Recognizing a Loop-Rich Surface on a DUF6036 Protein

A surface built largely from loops poses a mixed chemical problem: small nonpolar side chains lie beside exposed backbone groups and charged residues, and a partner must cover the former without stranding the latter away from water. Here that surface belongs to a DUF6036 domain-containing protein from an Actinomycetes bacterium, and the partner is a 65-residue minibinder.

Target sequence: MSSPGFAAGQIEELLVDLATRAAVDGRTGAIRVVGGSAIALMNTDRRATHDIDAVLAPADQLLDIAHDMARLRGLRHDWLNDAVKGFVPPVGAEDWVEIHRVGDVSVSIGSPEMLLAMKLYANRGIRDTEDIEYLLGVCEITSLAQAQEIYERYHAQDVITDSASLRIQAWLDAR

Starting binder: NRENMTKAEAEAEFKIVRAEFFASFKELYRMLDEGIPESSREVKAIRAYLEELNAEMMWLKKRMR

A model of the two together, with the target as the first chain:
């Protein structure tokens, strides 16, 4: 038995609770949400999986709080995880969109272009298709070259794959 | 001098810049894992450097095509 995953309101509540707990004694922090949870916050018809992917600074402190929250709320131990940190581009620091702030602890989501670039990099077949198509629309992509430039903005060390390019072209052709 | 860069020179330079990008990415990660704040001069400086390296790689890739 499994639930359908977190709705946007649940994601927001959990992140605000985390930020609130982290803000004690004037502490600073940054919670940068990516992946399905970031998209669910933008597109309220989409539900995230049972975990929230984020880059956390400072990671140890925020994860400790998240583990306490899991115990207190009856959540999975890994409801918040930072395994994605190796996949989050180290560029585009100004592209994060702050959605909440408690004291000096911020909650942000990646910009639509950043999220698109990350999804195109991951490109995990069918399960990423809906997210990529949503982001192509939000980013107002009108050509393959435009999408390639966004991809390279965040992944200059690499080139977009042929399969991702075909997915983009198929979307452009159908609209 | 950049106007005269050959494709082969761009390829060689790209490898150098990419290596520095990954080294700097690793250093950023080390700093953040140690709890150095995003607001610090050190983290801001290395993120700015990564932006420069990223832009250089984008430019070099065009000369390699």
């Amino acid at each position: 038995m499994s639930s359908p995953g977190f709705a946007a309101g649940q994601i927001e509540e959990l992140l605000v609770d985390l930020a609130t707990r982290a803000a004690v004694d004037g502490r600073t922090g940054a919670i940068r949400v990516v992946g399905g949870s970031a998209i669910a916050l933008m597109n309220t018809d989409r539900r995230a999986t049972h975990d929230i992917d984020a880059v956390l600074a400072p990671a140890d402190q925020l994860l400790d709080i998240a583990h306490d929250m899991a115990r207190l709320r009856g959540l999975r131990h890994d409801w918040l995880n930072d395994a994605v940190k190796g996949f989050v581009p180290p560029v585009g620091a100004e592209d994060w969109v702050e959605i909440h702030r408690v004291g000096d602890v911020s909650v942000s989501i990646g910009s639509p272009e950043m999220l698109l670039a990350m999804k195109l990099y991951a490109n995990r077949g069918i399960r990423d298709t809906e997210d990529i198509e949503y982001l192509l629309g939000v980013c107002e992509i009108t050509s393959l070259a435009q999408a390639q430039e966004i991809y390279e903005r965040y992944h200059a060390q690499d080139v977009i794959t042929d399969s991702a390019s075909l997915r983009i072209q198929a979307w452009l052709d159908a609209r | 001098n950049r106007e005269n860069m050959t494709k082969a020179e761009a390829e060689a330079e790209f490898k150098i810049v990419r290596a520095e990008f990954f080294a700097s990415f690793k250093e950023l990660y080390r700093m953040l894992d140690e709890g150095i704040p995003e607001s610090s001069r050190e983290v801001k400086a290395i993120r700015a450097y990564l932006e420069e390296l990223n832009a250089e790689m984008m430019w070099l890739k065009k000369r390699m095509r």

The binder presents two helices. The first lays Phe21 and Phe25 against target Pro90 and reaches target Lys85 and Gln157. The second covers target Val91 and Ala156 and hydrogen-bonds to the target backbone. Each round mutates the parent sequence, meaning the best binder so far. All structures and outcomes come from computational prediction, with no assay behind them.

Round 1 introduces p.Arg47Lys and p.Asn54His on the second helix, and the takeaway is that predicted binding deteriorates sharply. In the parent, Arg47 hydrogen-bonds to the backbone of target Pro90, and Asn54 to that of target Arg153. The variant cannot be placed reliably, perhaps because the replacements, though polar, present their donors in different positions. Neither is kept.

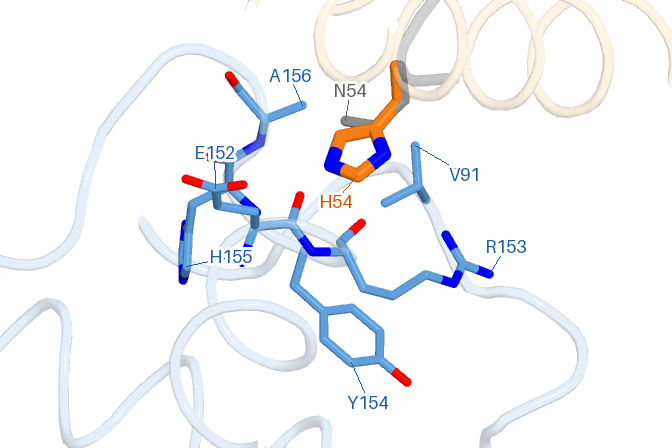
Mutation p.Asn54His overlaid on the parent pose near target Val91 and Arg153, with the old side chain gray, the new one orange and target residues blue. Throughout, dashed lines are the polar contacts of just the one model drawn; the discussion ignores those that don't recur across predictions.

Round 2 brings p.Met58Arg and p.Lys61Leu: a better predicted binder. On the second helix, Arg58 retains methionine's packing against target Glu152 and Arg153. Leu61 gives up lysine's salt bridge and backbone hydrogen bonds to rest on target Glu152 and Ala156, while binder Arg18 gains a salt bridge to target Asp158. Nonpolar cover may suit this edge, although the credit cannot be divided. Both mutations enter the parent sequence.

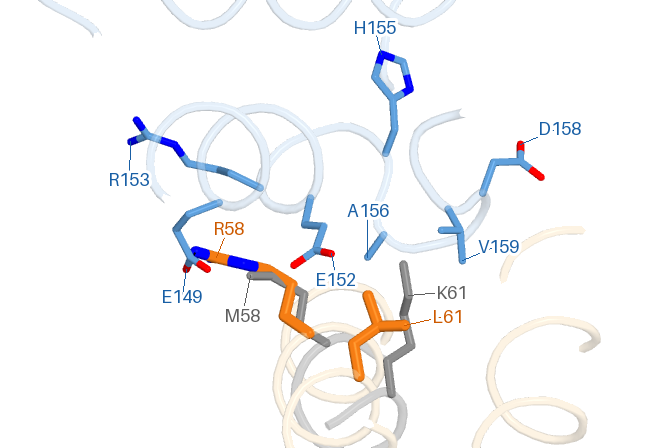
Mutations p.Met58Arg and p.Lys61Leu beside target Glu152, Arg153 and Ala156.

In round 3, grafting p.Arg47Trp and p.Met57Leu onto the parent sequence greatly loosens its modelled grip. Trp47 lies against target Ala93 and lacks arginine's hydrogen bond to the target Pro90 backbone. Leu57 touches target Ala156 and Gln157 as methionine does, so suspicion falls more on position 47. The parent stands.

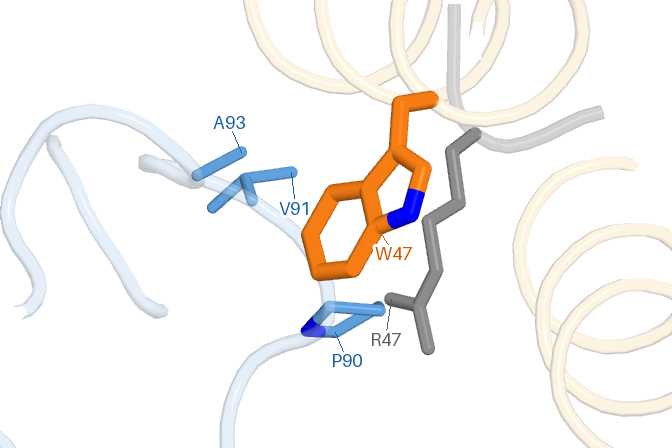
Mutation p.Arg47Trp beside target Pro90, Val91 and Ala93.

If p.Phe14Asp and p.Phe21Ile go ahead in round 4, the parent sequence is expected to remain much the better binder. On the first helix, Phe21 spans target Pro90 and Gln157, whereas Phe14 only grazes the target. No dependable pose emerges; isoleucine may be too short to bridge the two loops. Both mutations are dropped.

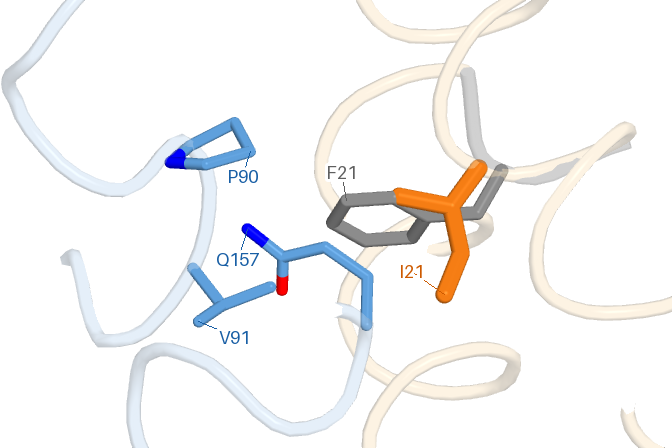
Mutation p.Phe21Ile overlaid on the parent pose near target Pro90, Val91 and Gln157.

For p.Phe22Leu and p.Tyr29Trp in round 5, the takeaway is that predicted binding improves. Leu22 largely withdraws from target Gln157. Further along the first helix, Trp29 loses tyrosine's backbone hydrogen bond to target Lys85 but packs across both that residue and Gly86. The broader indole plausibly covers this stretch better, though its effect is not isolated. Both mutations are carried forward.

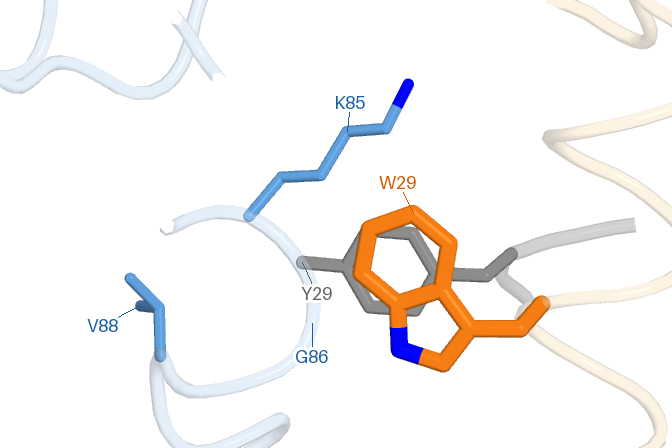
Mutation p.Tyr29Trp beside target Lys85, Gly86 and Val88.

Round 6 pairs p.Glu38Asp with p.Leu61Lys: a worse predicted binder. Asp38, in the loop between the helices, forms a salt bridge with target Arg32, and Lys61 recovers its bonds to target Glu152, Ala156 and Asp158. However, binder Arg47 loses its backbone hydrogen bond, and binder Lys62 its salt bridge to target Glu149. The new pairings, which compete with water, may not repay these losses. The parent is retained.

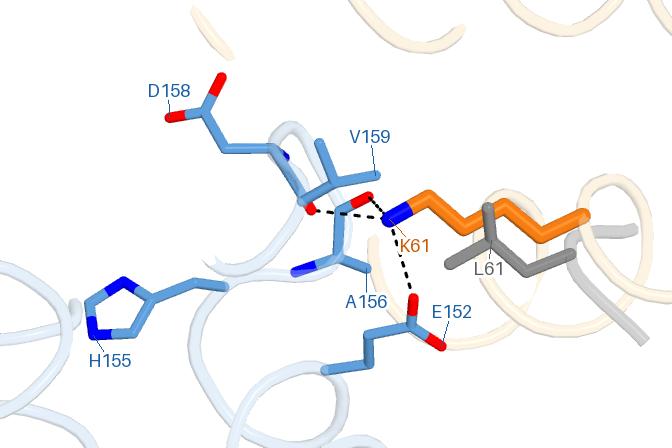
Mutation p.Leu61Lys beside target Glu152, Ala156 and Asp158.

Adding p.Glu51His, p.Asn54Tyr and p.Arg58Trp in round 7 severely weakens the computed grip. In the parent, Glu51 and Asn54 lean on target Val91 and bond to the target backbone at Gly92 and Arg153, respectively. Rings on successive helical turns could crowd this close approach, but there is no trustworthy pose to confirm it. None is kept.

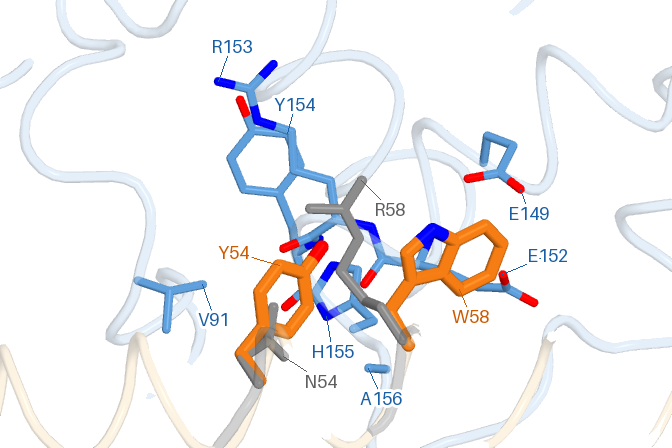
Mutations p.Asn54Tyr and p.Arg58Trp overlaid on the parent pose near target Val91, Glu152 and Arg153.

With p.Phe25Ile and p.Glu51Ile in round 8, the parent sequence stays far ahead in predicted binding. Ile25 still meets target Pro90, although binder Leu50 no longer does. Ile51 preserves packing on target Val91, but its hydrocarbon side chain cannot hydrogen-bond to target Gly92. Nonpolar contact alone appears insufficient here.

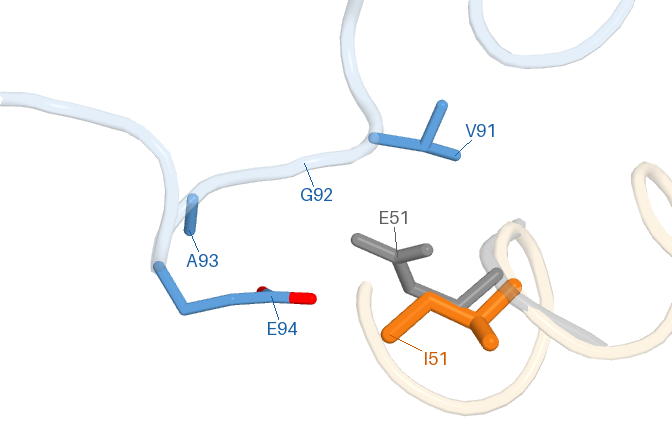
Mutation p.Glu51Ile beside target Val91, Gly92 and Glu94.

The result for p.Phe25Trp and p.Glu38Arg in round 9 is that predicted binding deteriorates greatly. Trp25 remains on target Pro90 and Arg38 reaches target Val55, but the binder shifts and its Arg47 loses the backbone hydrogen bond. Either the larger ring or the reversed charge could displace it. The parent is unchanged.

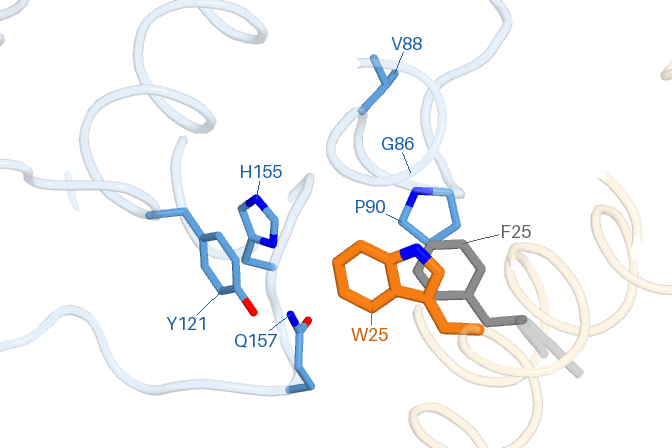
Mutation p.Phe25Trp beside target Gly86, Val88 and Pro90.

Round 10 combines p.Trp29Gln, p.Met57Val and p.Arg65Tyr: a much worse predicted binder. The mutations remove the indole over target Lys85 and Gly86, shorten the side chain facing target Ala156, and take away the binder's terminal side-chain charge that pairs with target Glu152. Without a credible pose, these effects cannot be separated. All are discarded.

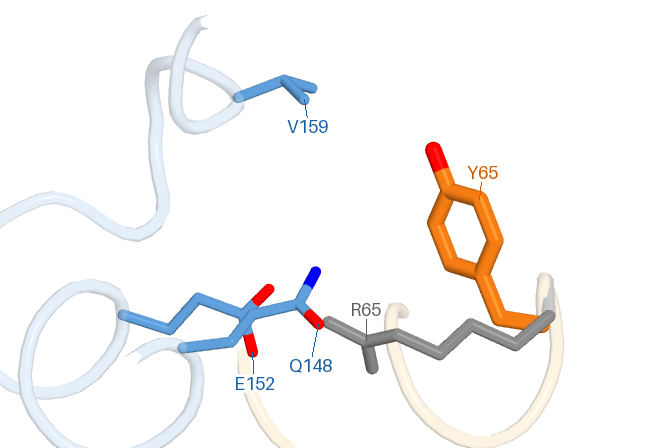
Mutation p.Arg65Tyr overlaid on the parent pose near target Gln148, Glu152 and Val159.

Grafting p.Phe14Leu and p.Glu51Asp onto the parent sequence in round 11 loosens its predicted hold drastically, and the variant's placement is uncertain. Phe14 makes only marginal contact in the parent, which points toward position 51. Aspartate keeps the charge but is a methylene shorter, and may fail to reach the backbone of target Gly92. Neither mutation is adopted.

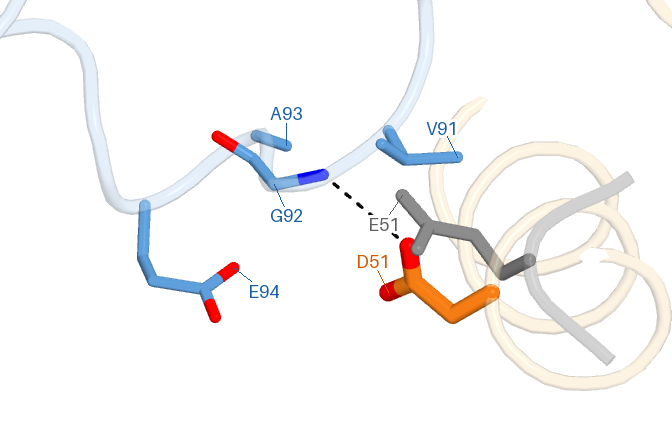
Mutation p.Glu51Asp beside target Val91, Gly92 and Ala93.

If p.Phe25Tyr and p.Glu38Ala go ahead in round 12, the parent sequence remains the better binder by prediction. Tyr25 keeps the packing on target Pro90 and adds a hydrogen bond to the target Gly86 backbone, while Ala38 gives up a faint contact with target Ala57. Binder Arg47 again loses its backbone bond, which the new one may not replace.

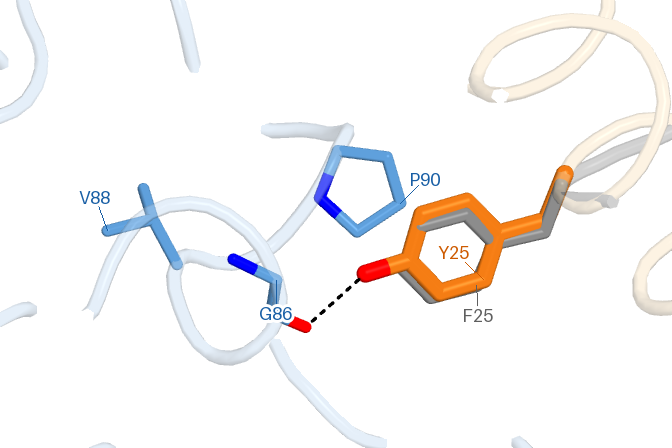
Mutation p.Phe25Tyr beside target Gly86, Val88 and Pro90.

For p.Arg18Ala and p.Glu51Ile in round 13, the takeaway is a steep fall in predicted binding. Alanine cannot reproduce Arg18's salt bridge to target Asp158 or its hydrogen bond to the target Gln157 backbone, and isoleucine cannot bond to target Gly92. Losing polar anchors on both helices may explain why no convincing pose appears. The parent stands.

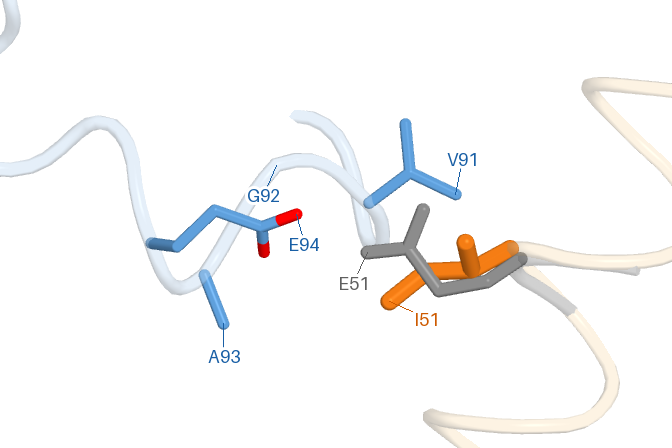
Mutation p.Glu51Ile overlaid on the parent pose near target Val91 and Gly92.

Round 14 applies p.Phe25Tyr, p.Glu51Pro and p.Lys62Ser: a far worse predicted binder, with no reliable placement. Proline removes the carboxylate at position 51 and may distort the second helix. Serine cannot maintain Lys62's salt bridge to target Glu149, and tyrosine's contribution over target Pro90 is unresolved. None is carried forward.

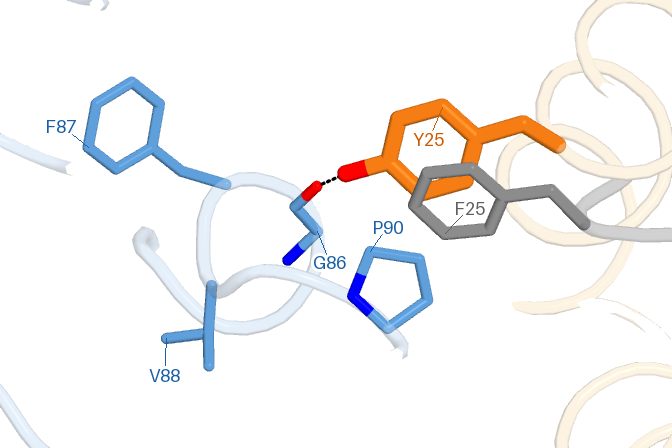
Mutation p.Phe25Tyr beside target Gly86, Phe87 and Pro90.

In round 15, grafting p.Phe14His, p.Phe25Met and p.Met57Leu onto the parent sequence improves its modelled grip. His14 turns a glancing contact into packing on target Gln157 and a hydrogen bond to the target Ala156 backbone. Met25 stays on target Pro90, now joined by binder Leu28, perhaps because a flexible chain leaves more room than a ring. Leu57 keeps methionine's partners, and its presence here suggests that p.Arg47Trp is the main liability in round 3. All three enter the parent sequence and share the credit.

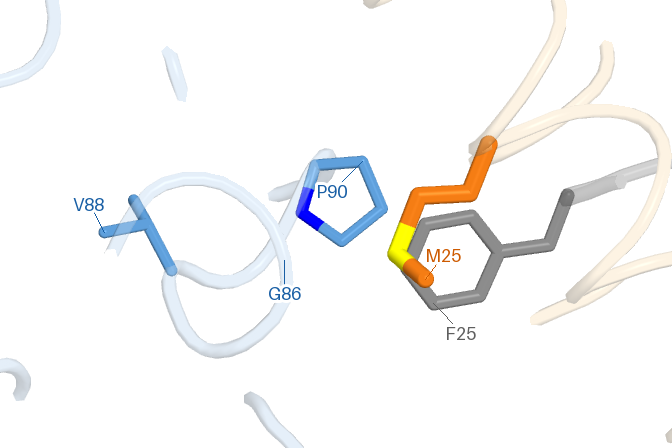
Mutation p.Phe25Met beside target Gly86, Val88 and Pro90.

With p.Trp29Val and p.Arg47Phe in round 16, the parent sequence keeps its place as the better predicted binder. Its Trp29 now covers target Val55, Lys85 and Pro90 and bonds to the Lys85 backbone, whereas Val29 scarcely reaches the surface. Phe47 touches target Pro90 but offers no side-chain hydrogen bond. Either loss could account for the decline.

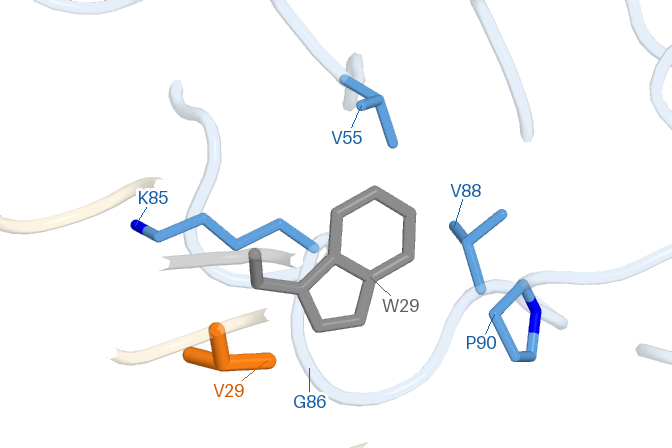
Mutation p.Trp29Val beside target Val55, Lys85 and Pro90.

The result for p.Leu57Ile and p.Arg58Lys in round 17 is that predicted binding deteriorates sharply. Ile57 retains leucine's partners. Lys58 keeps a salt bridge to target Glu149 but stops packing on target Arg153 and Ala156, and binder His14 loses its hold on target Ala156 and Gln157. Branching near the backbone or loss of the flat guanidinium group may disturb the local fit. Neither mutation is kept.

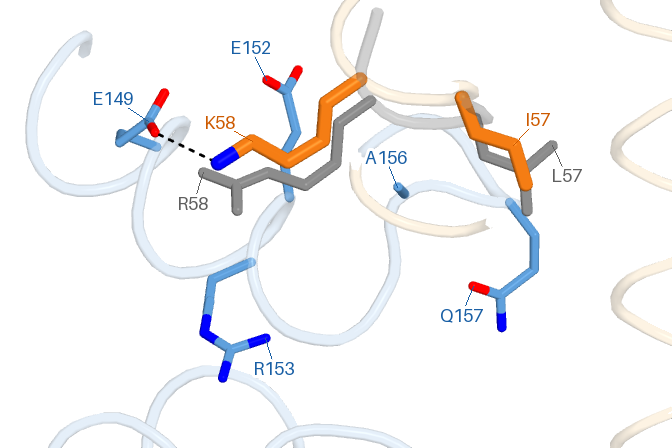
Mutations p.Arg58Lys and p.Leu57Ile beside target Glu149, Arg153 and Ala156.

If p.Leu22Lys, p.Glu51Asn and p.Leu57Phe go ahead in round 18, the parent sequence is expected to stay far superior. Position 22 has no lasting target contact in either form. Asn51 only brushes target Val91 and Gly92, without glutamate's hydrogen bond. Phe57 keeps leucine's partners, but neighbouring Arg58 loses its packing on target Glu152 and Ala156, possibly through crowding.

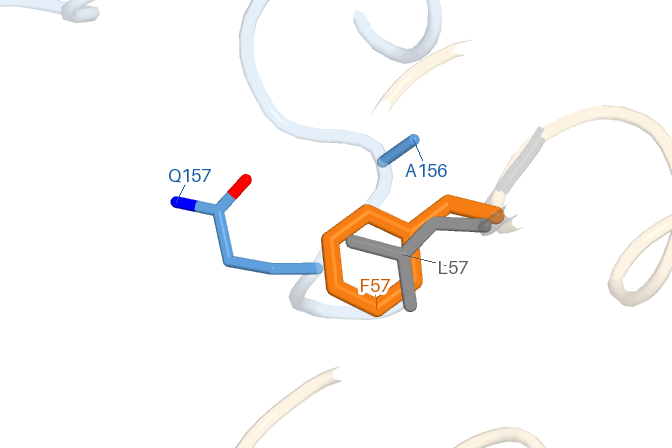
Mutation p.Leu57Phe beside target Ala156 and Gln157.

The best design overall comes from round 15 and carries p.Phe14His, p.Phe22Leu, p.Phe25Met, p.Tyr29Trp, p.Met57Leu, p.Met58Arg and p.Lys61Leu. Its interface is modelled with confidence, and it is predicted to bind far better than the starting design.

Final binder: NRENMTKAEAEAEHKIVRAEFLASMKELWRMLDEGIPESSREVKAIRAYLEELNAELRWLLKRMR

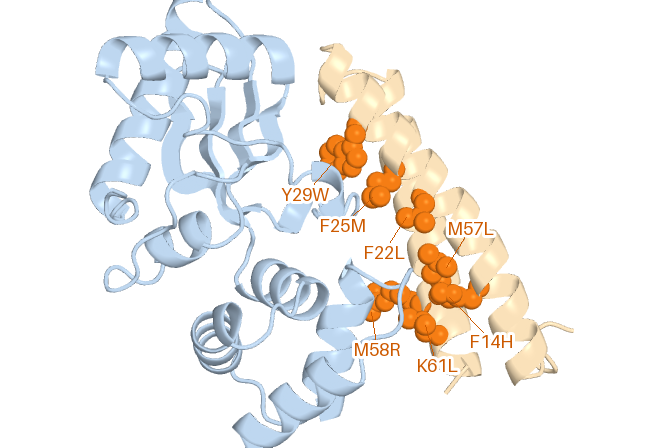
The final complex, with the target pale blue, the binder pale orange and side chains that differ from the start as orange spheres.

On this target, the predictions favor fitted nonpolar cover interspersed with hydrogen bonds to exposed backbone, although every preference is inferred from mutations made in groups. Around target Pro90, they favor binder Phe21, a flexible Met25 and a broad Trp29, supported by Leu28 and Leu50. Over target Ala156, they favor leucines at binder positions 57 and 61, with Arg58 supplying both packing and charge. The polar anchors are binder His14, Arg18, Arg47, Glu51 and Asn54, which meet the target backbone at Ala156, Gln157, Pro90, Gly92 and Arg153, respectively. Basic binder side chains complement target Glu149, Glu152 and Asp158.

The predictions disfavor replacing binder Glu51 or Arg47, even with the same charge. They also count against smaller side chains at binder position 29, valine, isoleucine or phenylalanine at 57, and isoleucine, tyrosine or tryptophan at 25, as well as new peripheral contacts gained at the expense of the backbone hydrogen bonds to target Pro90 and Gly92.